# Side-chain substitutions in a minibinder against an HTH Mu-type domain-containing protein

The starting design was a helical minibinder of 93 residues that could not be placed with confidence anywhere on its target, an HTH Mu-type domain-containing protein. The target sequence may represent a single domain of that protein.

Target sequence: MATKIDPAEVVKQVTTRLAERYPDTSHETIAALAAEELEKISNSKVTDYFAVLTERAVRKRLKR

Starting design: SRLEKEKKELRDLFIEVRKYVLKIMKEEDPDEEDIETIRYIVSKMKRDAISFFEKIGDYKKARELRNFAKSVSGLPVLERQRRTMNKIIDLLN

Each trial made one or more substitutions in the best design so far, termed the reference, and was judged against it. All structures and binding effects described here came from computation rather than experiment.

## Trial 1: lysine 44 to arginine

Changing lysine 44 to arginine, in the binder's second helix, left predicted binding essentially unchanged. The substitution kept the positive charge while replacing an amine with a broader guanidinium group. Neither version had a reliable placement on the target, and the starting design remained the reference.

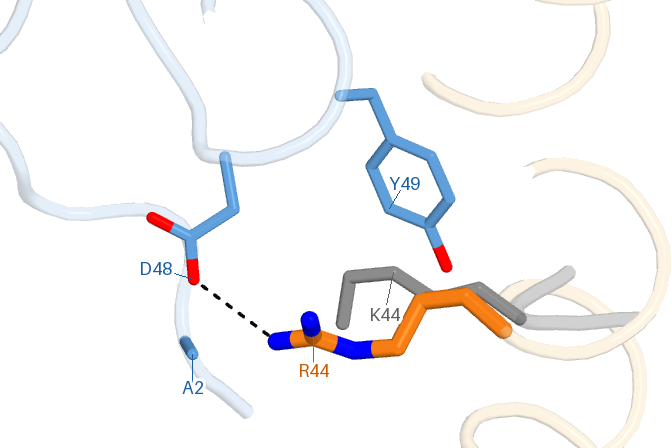
Lysine 44 to arginine, with the old side chain in gray, the new one in orange, and target Ala2, Asp48 and Tyr49 in blue. The close-ups each come from a single predicted structure, whose polar contacts are dashed; the text goes by what most predictions agree on, which may be fewer bonds.

## Trial 2: aspartate 48 to glutamate

The substitution of aspartate 48 to glutamate, also in the second helix, was expected neither to help nor to hurt. Extending the acidic side chain by one methylene group left the binding mode unresolved, and the change was not kept.

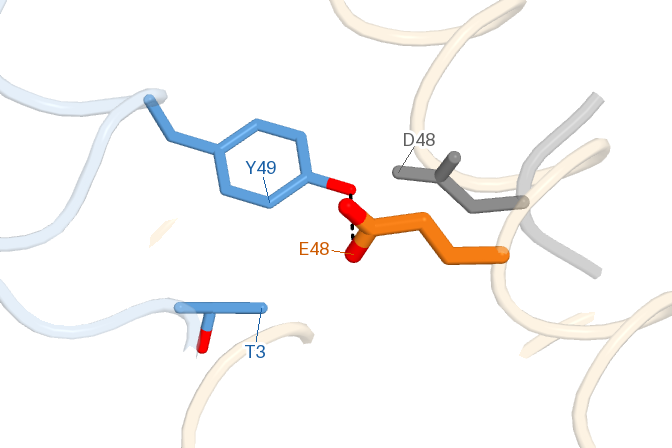
Binder aspartate 48 to glutamate, shown with target Thr3 and Tyr49.

## Trial 3: isoleucine 41 to glutamine

Predicted affinity stayed about level on changing isoleucine 41 to glutamine in the second helix. A branched hydrocarbon gave way to a polar amide, but with neither design convincingly docked, no contacts could be compared. Isoleucine was retained.

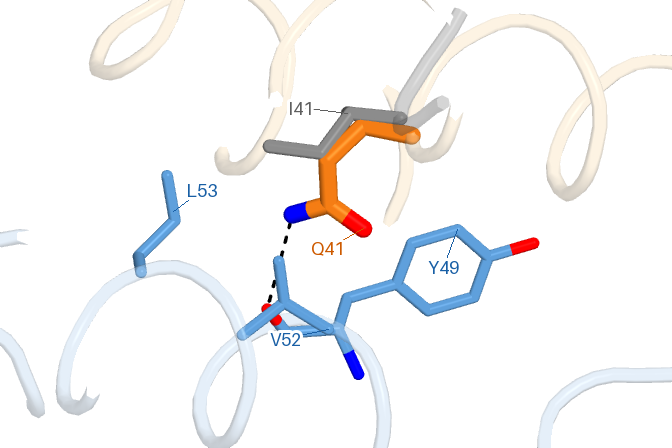
Isoleucine 41 to glutamine, shown with target Tyr49, Val52 and Leu53.

## Trial 4: glutamate 33 to aspartate, threonine 37 to glutamine, lysine 44 to valine

Combining glutamate 33 to aspartate, threonine 37 to glutamine and lysine 44 to valine reduced predicted binding. The complex was uncertain before and after, so contacts offered no explanation. Aspartate and valine are relatively poor helix formers and may have weakened the second helix, which carried all three substitutions. None was kept.

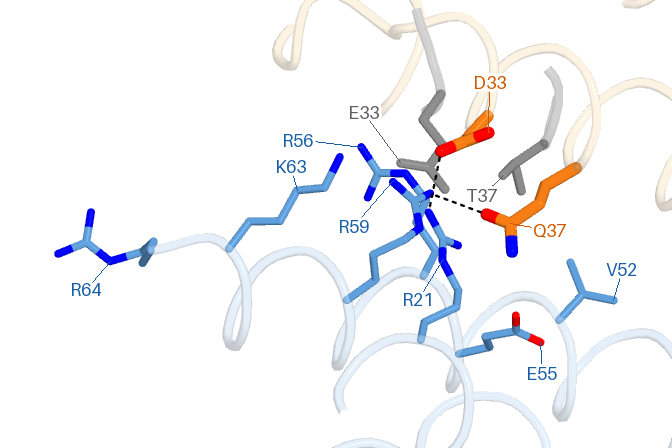
Glutamate 33 to aspartate and threonine 37 to glutamine, with target residues including Arg21, Val52, Arg56 and Arg59.

## Trial 5: tyrosine 20 to histidine

Changing tyrosine 20 to histidine, in the first helix, improved predicted binding. The binder now took up a defined position, in which His20 formed a hydrogen bond to the backbone of target Ile41 and lay against target Ile41 and Leu53. The smaller imidazole ring plausibly suited a site offering both a backbone polar group and nonpolar side chains. This design became the reference.

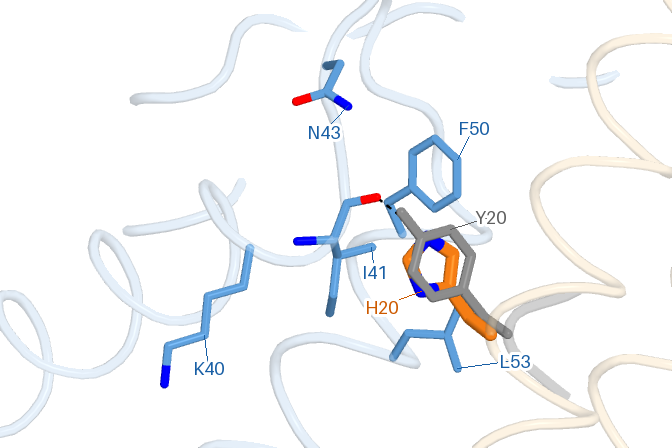
Tyrosine 20 to histidine, with target residues including Ile41, Phe50 and Leu53.

## Trial 6: isoleucine 41 to methionine

Predicted affinity decreased with the substitution of binder isoleucine 41 to methionine. Both side chains rested on the hydrophobic patch formed by target Tyr49, Val52 and Leu53. Elsewhere, binder Lys44 gained packing against target Asp48, while binder Val17 lost its contact with target Phe50. The longer, more flexible methionine may have disturbed neighbouring packing in this arrangement, and the reference stood.

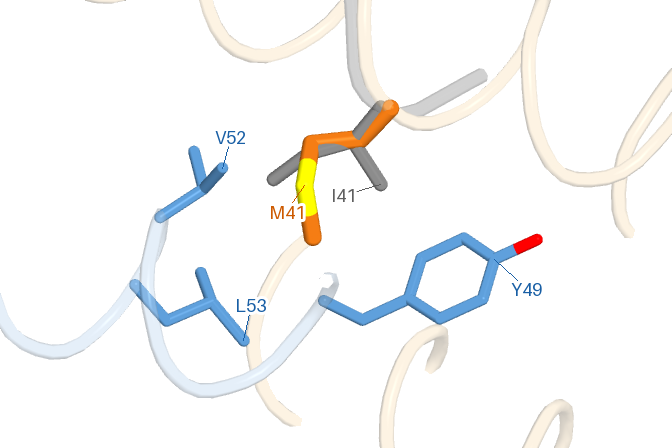
Isoleucine 41 to methionine, beside target Tyr49, Val52 and Leu53.

## Trial 7: threonine 84 to leucine

In the fourth helix, threonine 84 to leucine made no appreciable difference to predicted binding. Neither residue engaged the target consistently, so the added hydrophobic surface presumably had no partner there. The substitution was not carried forward.

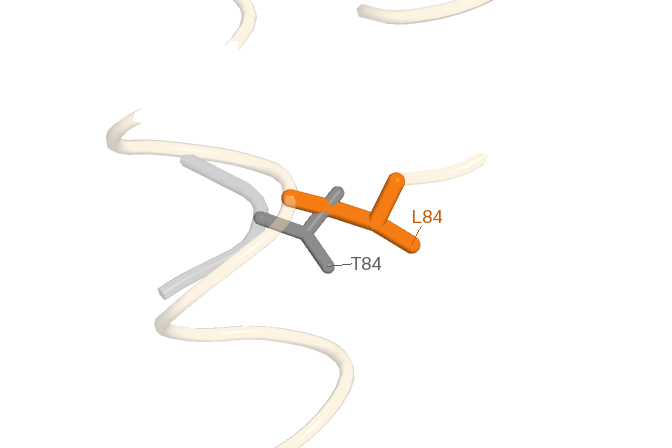
Threonine 84 to leucine, with no target residue near enough to be drawn.

## Trial 8: glutamate 33 to glutamine

The substitution of glutamate 33 to glutamine, early in the second helix, was expected to hurt binding. Binder Glu33 had formed salt bridges with target Arg21 and Arg59 and lain along the latter. Glutamine kept the packing and made a hydrogen bond to Arg59, but its neutral amide could form neither salt bridge. Because the two side chains are similar in shape, the lost charge was the likely cause. Glutamate was retained.

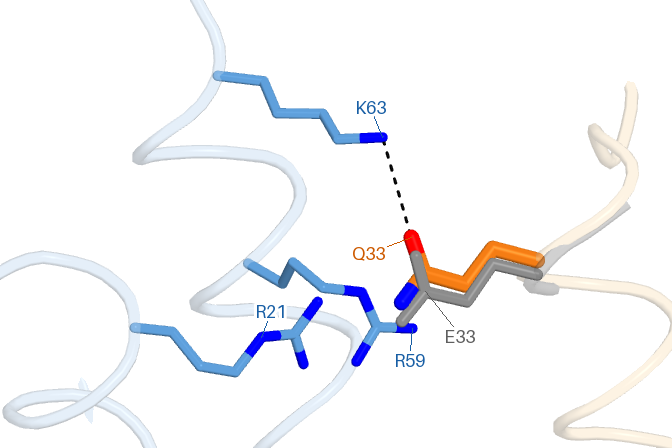
Glutamate 33 to glutamine, shown with target Arg21, Arg59 and Lys63.

## Trial 9: phenylalanine 14 to isoleucine, valine 17 to leucine, lysine 44 to glycine

Together, phenylalanine 14 to isoleucine, valine 17 to leucine and lysine 44 to glycine lowered predicted affinity. All three original residues had touched target Tyr49. From the first helix, binder Val17 also reached target Phe50, while binder Lys44 paired with target Asp48 and made a backbone hydrogen bond with Tyr49.

The variant could no longer be placed reliably and was discarded. Reshaped packing around Tyr49, the removal of a salt bridge and a flexible glycine within a helix could each have contributed.

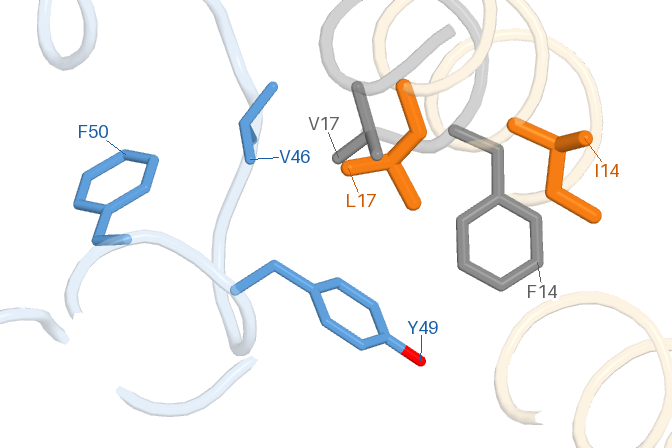
Valine 17 to leucine and phenylalanine 14 to isoleucine, with target Val46, Tyr49 and Phe50.

## Trial 10: isoleucine 24 to glutamine, glutamate 33 to tryptophan, aspartate 48 to leucine

Predicted binding was greatly reduced by isoleucine 24 to glutamine, glutamate 33 to tryptophan and aspartate 48 to leucine. In the reference, binder Ile24 leaned on target Arg56, binder Glu33 bridged target Arg21 and Arg59, and binder Asp48 hydrogen-bonded to target Tyr49. No dependable binding mode survived, and the set was rejected. Removing two acids opposite a largely basic surface may have been costly, as may the bulk of tryptophan, but the trial did not separate these effects.

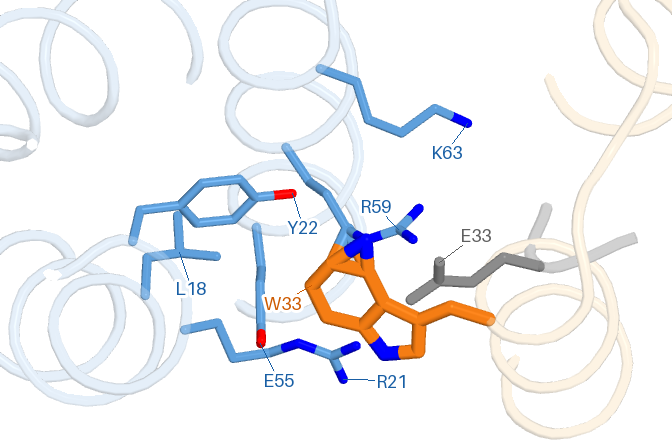
Glutamate 33 to tryptophan, with target residues including Arg21, Tyr22, Glu55 and Arg59.

## Trial 11: leucine 13 to isoleucine, aspartate 34 to tyrosine, isoleucine 41 to valine

With leucine 13 to isoleucine, aspartate 34 to tyrosine and isoleucine 41 to valine, predicted affinity decreased sharply. Binder Leu13 had contacted target Thr47, Tyr49 and Phe50, and binder Ile41 had covered the hydrophobic patch. Binder Asp34 had formed salt bridges with target Arg56, Arg59 and Lys60.

The variant's position on the target was uncertain, and it was set aside. Losing a carboxylate from this basic cluster was a plausible cause, although the two aliphatic substitutions could also have loosened the fit.

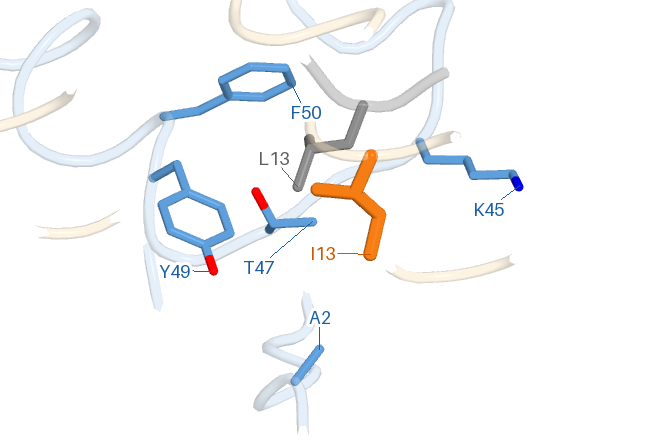
Leucine 13 to isoleucine, with target residues including Thr47, Tyr49 and Phe50.

## Trial 12: leucine 13 to glutamate

The substitution of leucine 13 to glutamate, in the first helix, was expected to help binding. Glutamate preserved the packing against target Thr47 and Tyr49, gave up that with Phe50, and added a hydrogen bond to Thr47. Its methylene groups apparently supplied enough nonpolar contact, while its carboxylate found a polar partner that leucine could not use. The design carrying Glu13 and His20 became the reference.

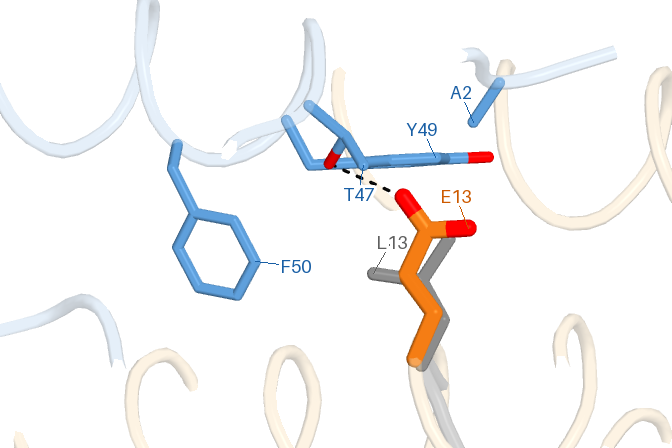
Leucine 13 to glutamate, shown with target Ala2, Thr47, Tyr49 and Phe50.

## Trial 13: glutamate 33 to isoleucine

Changing glutamate 33 to isoleucine reduced predicted binding. The salt bridges to target Arg21 and Arg59 disappeared, leaving isoleucine against target Arg56, Arg59 and Lys60. Binder Asp31 and Asp34 also lost their salt bridges to Arg59, and binder Val17 parted from target Phe50. A new salt bridge from binder Glu36 to Arg59 and packing of binder Thr37 against Arg56 seemingly did not compensate. The reference was unchanged.

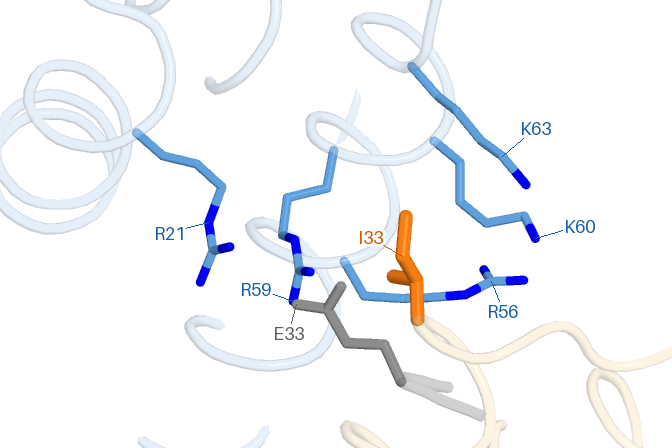
Glutamate 33 to isoleucine, among target Arg21, Arg56, Arg59, Lys60 and Lys63.

## Trial 14: glutamate 36 to alanine

Predicted binding was about the same after changing glutamate 36 to alanine in the second helix. Neither side chain made a persistent contact with the target, which probably explained why this acid could be spared. The reference kept Glu36.

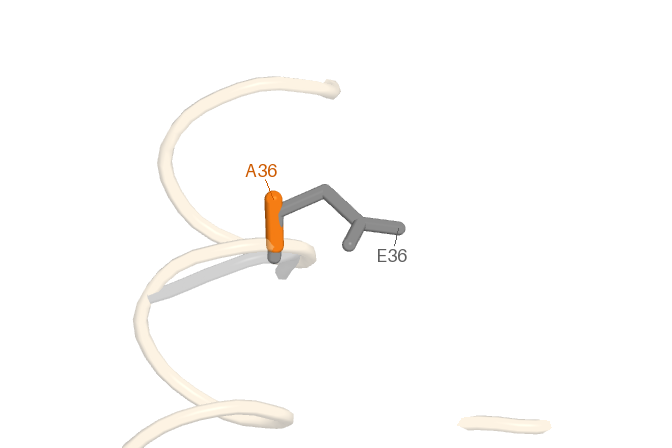
Glutamate 36 to alanine, with no target residue within drawing distance.

## Trial 15: histidine 20 to leucine

A large decrease in predicted affinity followed the substitution of histidine 20 to leucine. Leucine still met target Leu53, but lost both the packing and the backbone hydrogen bond with target Ile41. Binder Glu16 and Val17 lost contact with target Phe50, as did binder Asp48 with target Met1, although binder Lys44 gained a salt bridge to target Asp48.

Since tyrosine had also fared worse than histidine, the site appeared to favor a compact ring able to hydrogen-bond. His20 was retained.

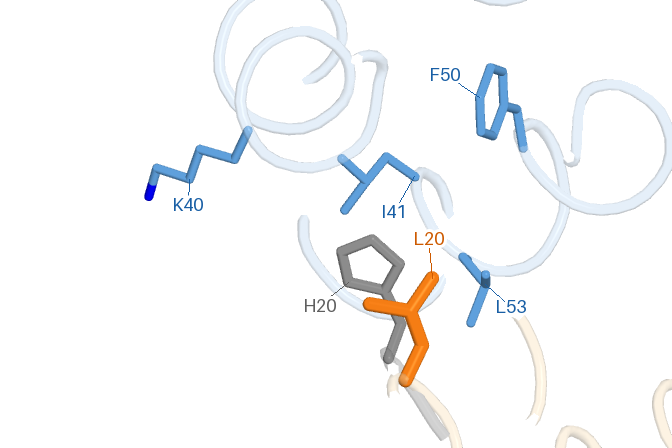
Histidine 20 to leucine, shown with target Lys40, Ile41, Phe50 and Leu53.

## Trial 16: isoleucine 24 to glutamine

On its own, isoleucine 24 to glutamine in the first helix was expected to hurt binding. Glutamine kept the packing against target Arg56 and added a hydrogen bond to it, and binder Asp34 and Thr37 also came to rest on that arginine. However, binder Glu16 separated from target Phe50, and binder Asp48 from target Met1. The local gains may have come at the expense of the wider fit, though the contacts did not clearly explain the result. Ile24 stayed.

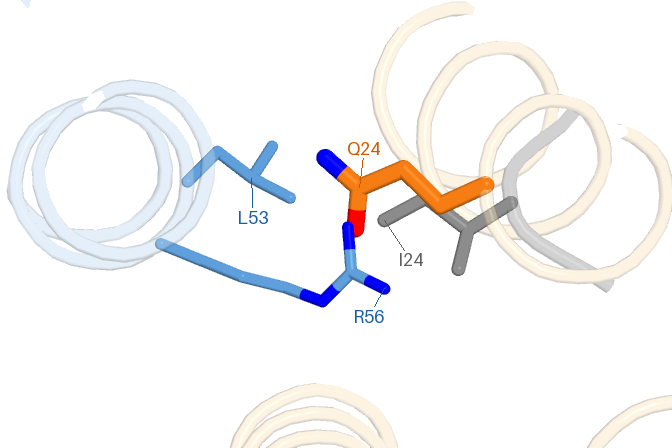
Isoleucine 24 to glutamine, beside target Leu53 and Arg56.

## Trial 17: glutamate 33 to isoleucine, isoleucine 41 to methionine, phenylalanine 52 to leucine

Combining glutamate 33 to isoleucine, isoleucine 41 to methionine and phenylalanine 52 to leucine, all in the second helix, greatly increased predicted affinity. Binder Ile33 again traded salt bridges for packing along target Arg56, Arg59 and Lys60. Binder Met41 touched target Tyr49 and Leu53 but not Val52. Binder Phe52 had contacted target Met1, whereas leucine found no lasting partner.

The binder also shifted on the target. Its His20 gained a hydrogen bond to target Ser44, and its Val17 reached target Val46. Binder Glu13 left target Thr47 and Tyr49 and approached the like charge of target Asp48.

Ile33 and Met41 had each reduced predicted binding when introduced singly, and Leu52 was never tested alone, so no one substitution could be credited. The shifted arrangement may have accommodated side chains that the earlier one did not. All three entered the reference.

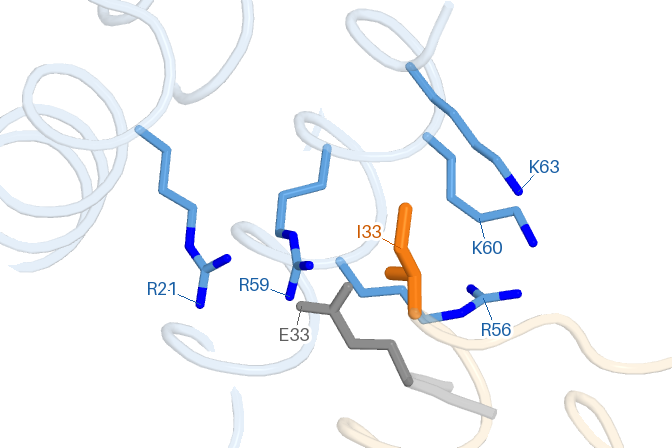
Glutamate 33 to isoleucine within the triple substitution, with target Arg21, Arg56, Arg59, Lys60 and Lys63.

## Trial 18: methionine 45 to tyrosine

Changing methionine 45 to tyrosine, in the second helix, severely reduced predicted binding. Methionine had only grazed target Tyr49, yet with tyrosine the complex was no longer well defined. The loss of so slight a contact hardly accounted for this, and the rigid ring may instead have crowded Tyr49 or the binder's own helices. Met45 was retained.

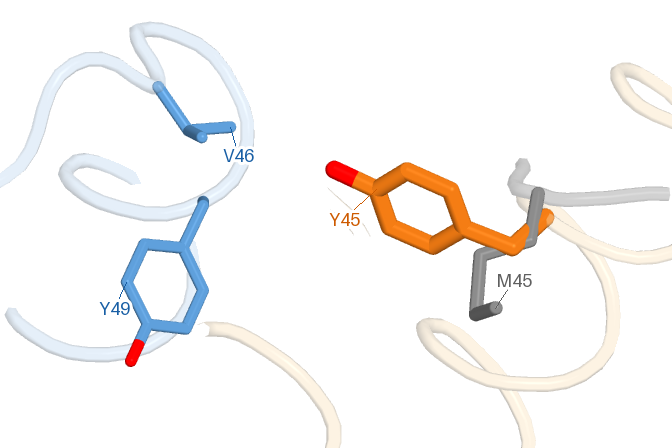
Methionine 45 to tyrosine, shown with target Val46 and Tyr49.

## The resulting design and the target's preferences

The best design was that of trial 17, with predicted binding far above the start and a confidently modelled interface. It carried leucine 13 to glutamate, tyrosine 20 to histidine, glutamate 33 to isoleucine, isoleucine 41 to methionine and phenylalanine 52 to leucine.

Final design: SRLEKEKKELRDEFIEVRKHVLKIMKEEDPDEIDIETIRYMVSKMKRDAISLFEKIGDYKKARELRNFAKSVSGLPVLERQRRTMNKIIDLLN

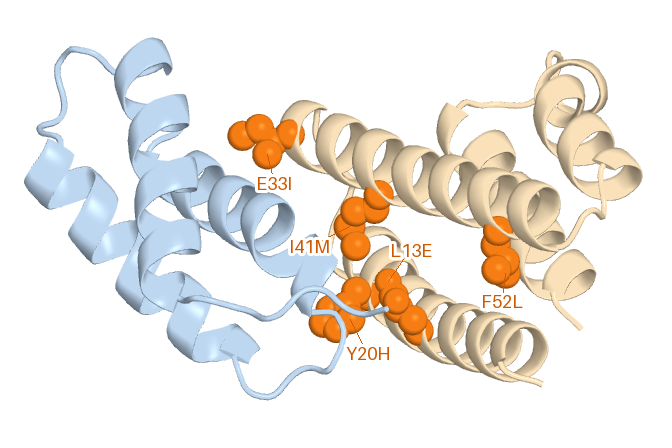
The final complex, with the target in pale blue, the binder in pale orange and the side chains that differ from the start as orange spheres.

The predictions favored a binder whose first two helices covered the target's hydrophobic residues Val46, Tyr49, Val52 and Leu53. Binder Val17, Tyr40, Met41 and Lys44 supplied this packing, together with His20. The preference at position 20 was especially clear, as histidine combined packing with a hydrogen bond and outperformed both tyrosine and leucine.

Beside this patch, the predictions favored a mixture of acidic and nonpolar groups against the target's basic residues. Binder Glu27, Asp31, Glu32, Asp34 and Glu36 formed salt bridges across target Arg56, Arg59, Lys60 and Lys63, while binder Ile24, Ile33 and Thr37 packed against the same cluster. Some preferences depended on context. Glutamate at position 33 and isoleucine at position 41 were favored in single substitutions, and Ile33 and Met41 only jointly with Leu52. Glu13 was favored when it could hydrogen-bond to target Thr47, but was not retested after the shift.

The changes to avoid, according to the predictions, were leucine in place of His20, glutamine in place of Ile24, tyrosine at position 45, and removal of the charge at position 33 alone. Combinations that removed Asp34, or remodelled Phe14, Val17 and Lys44 around target Tyr49, were also disfavored.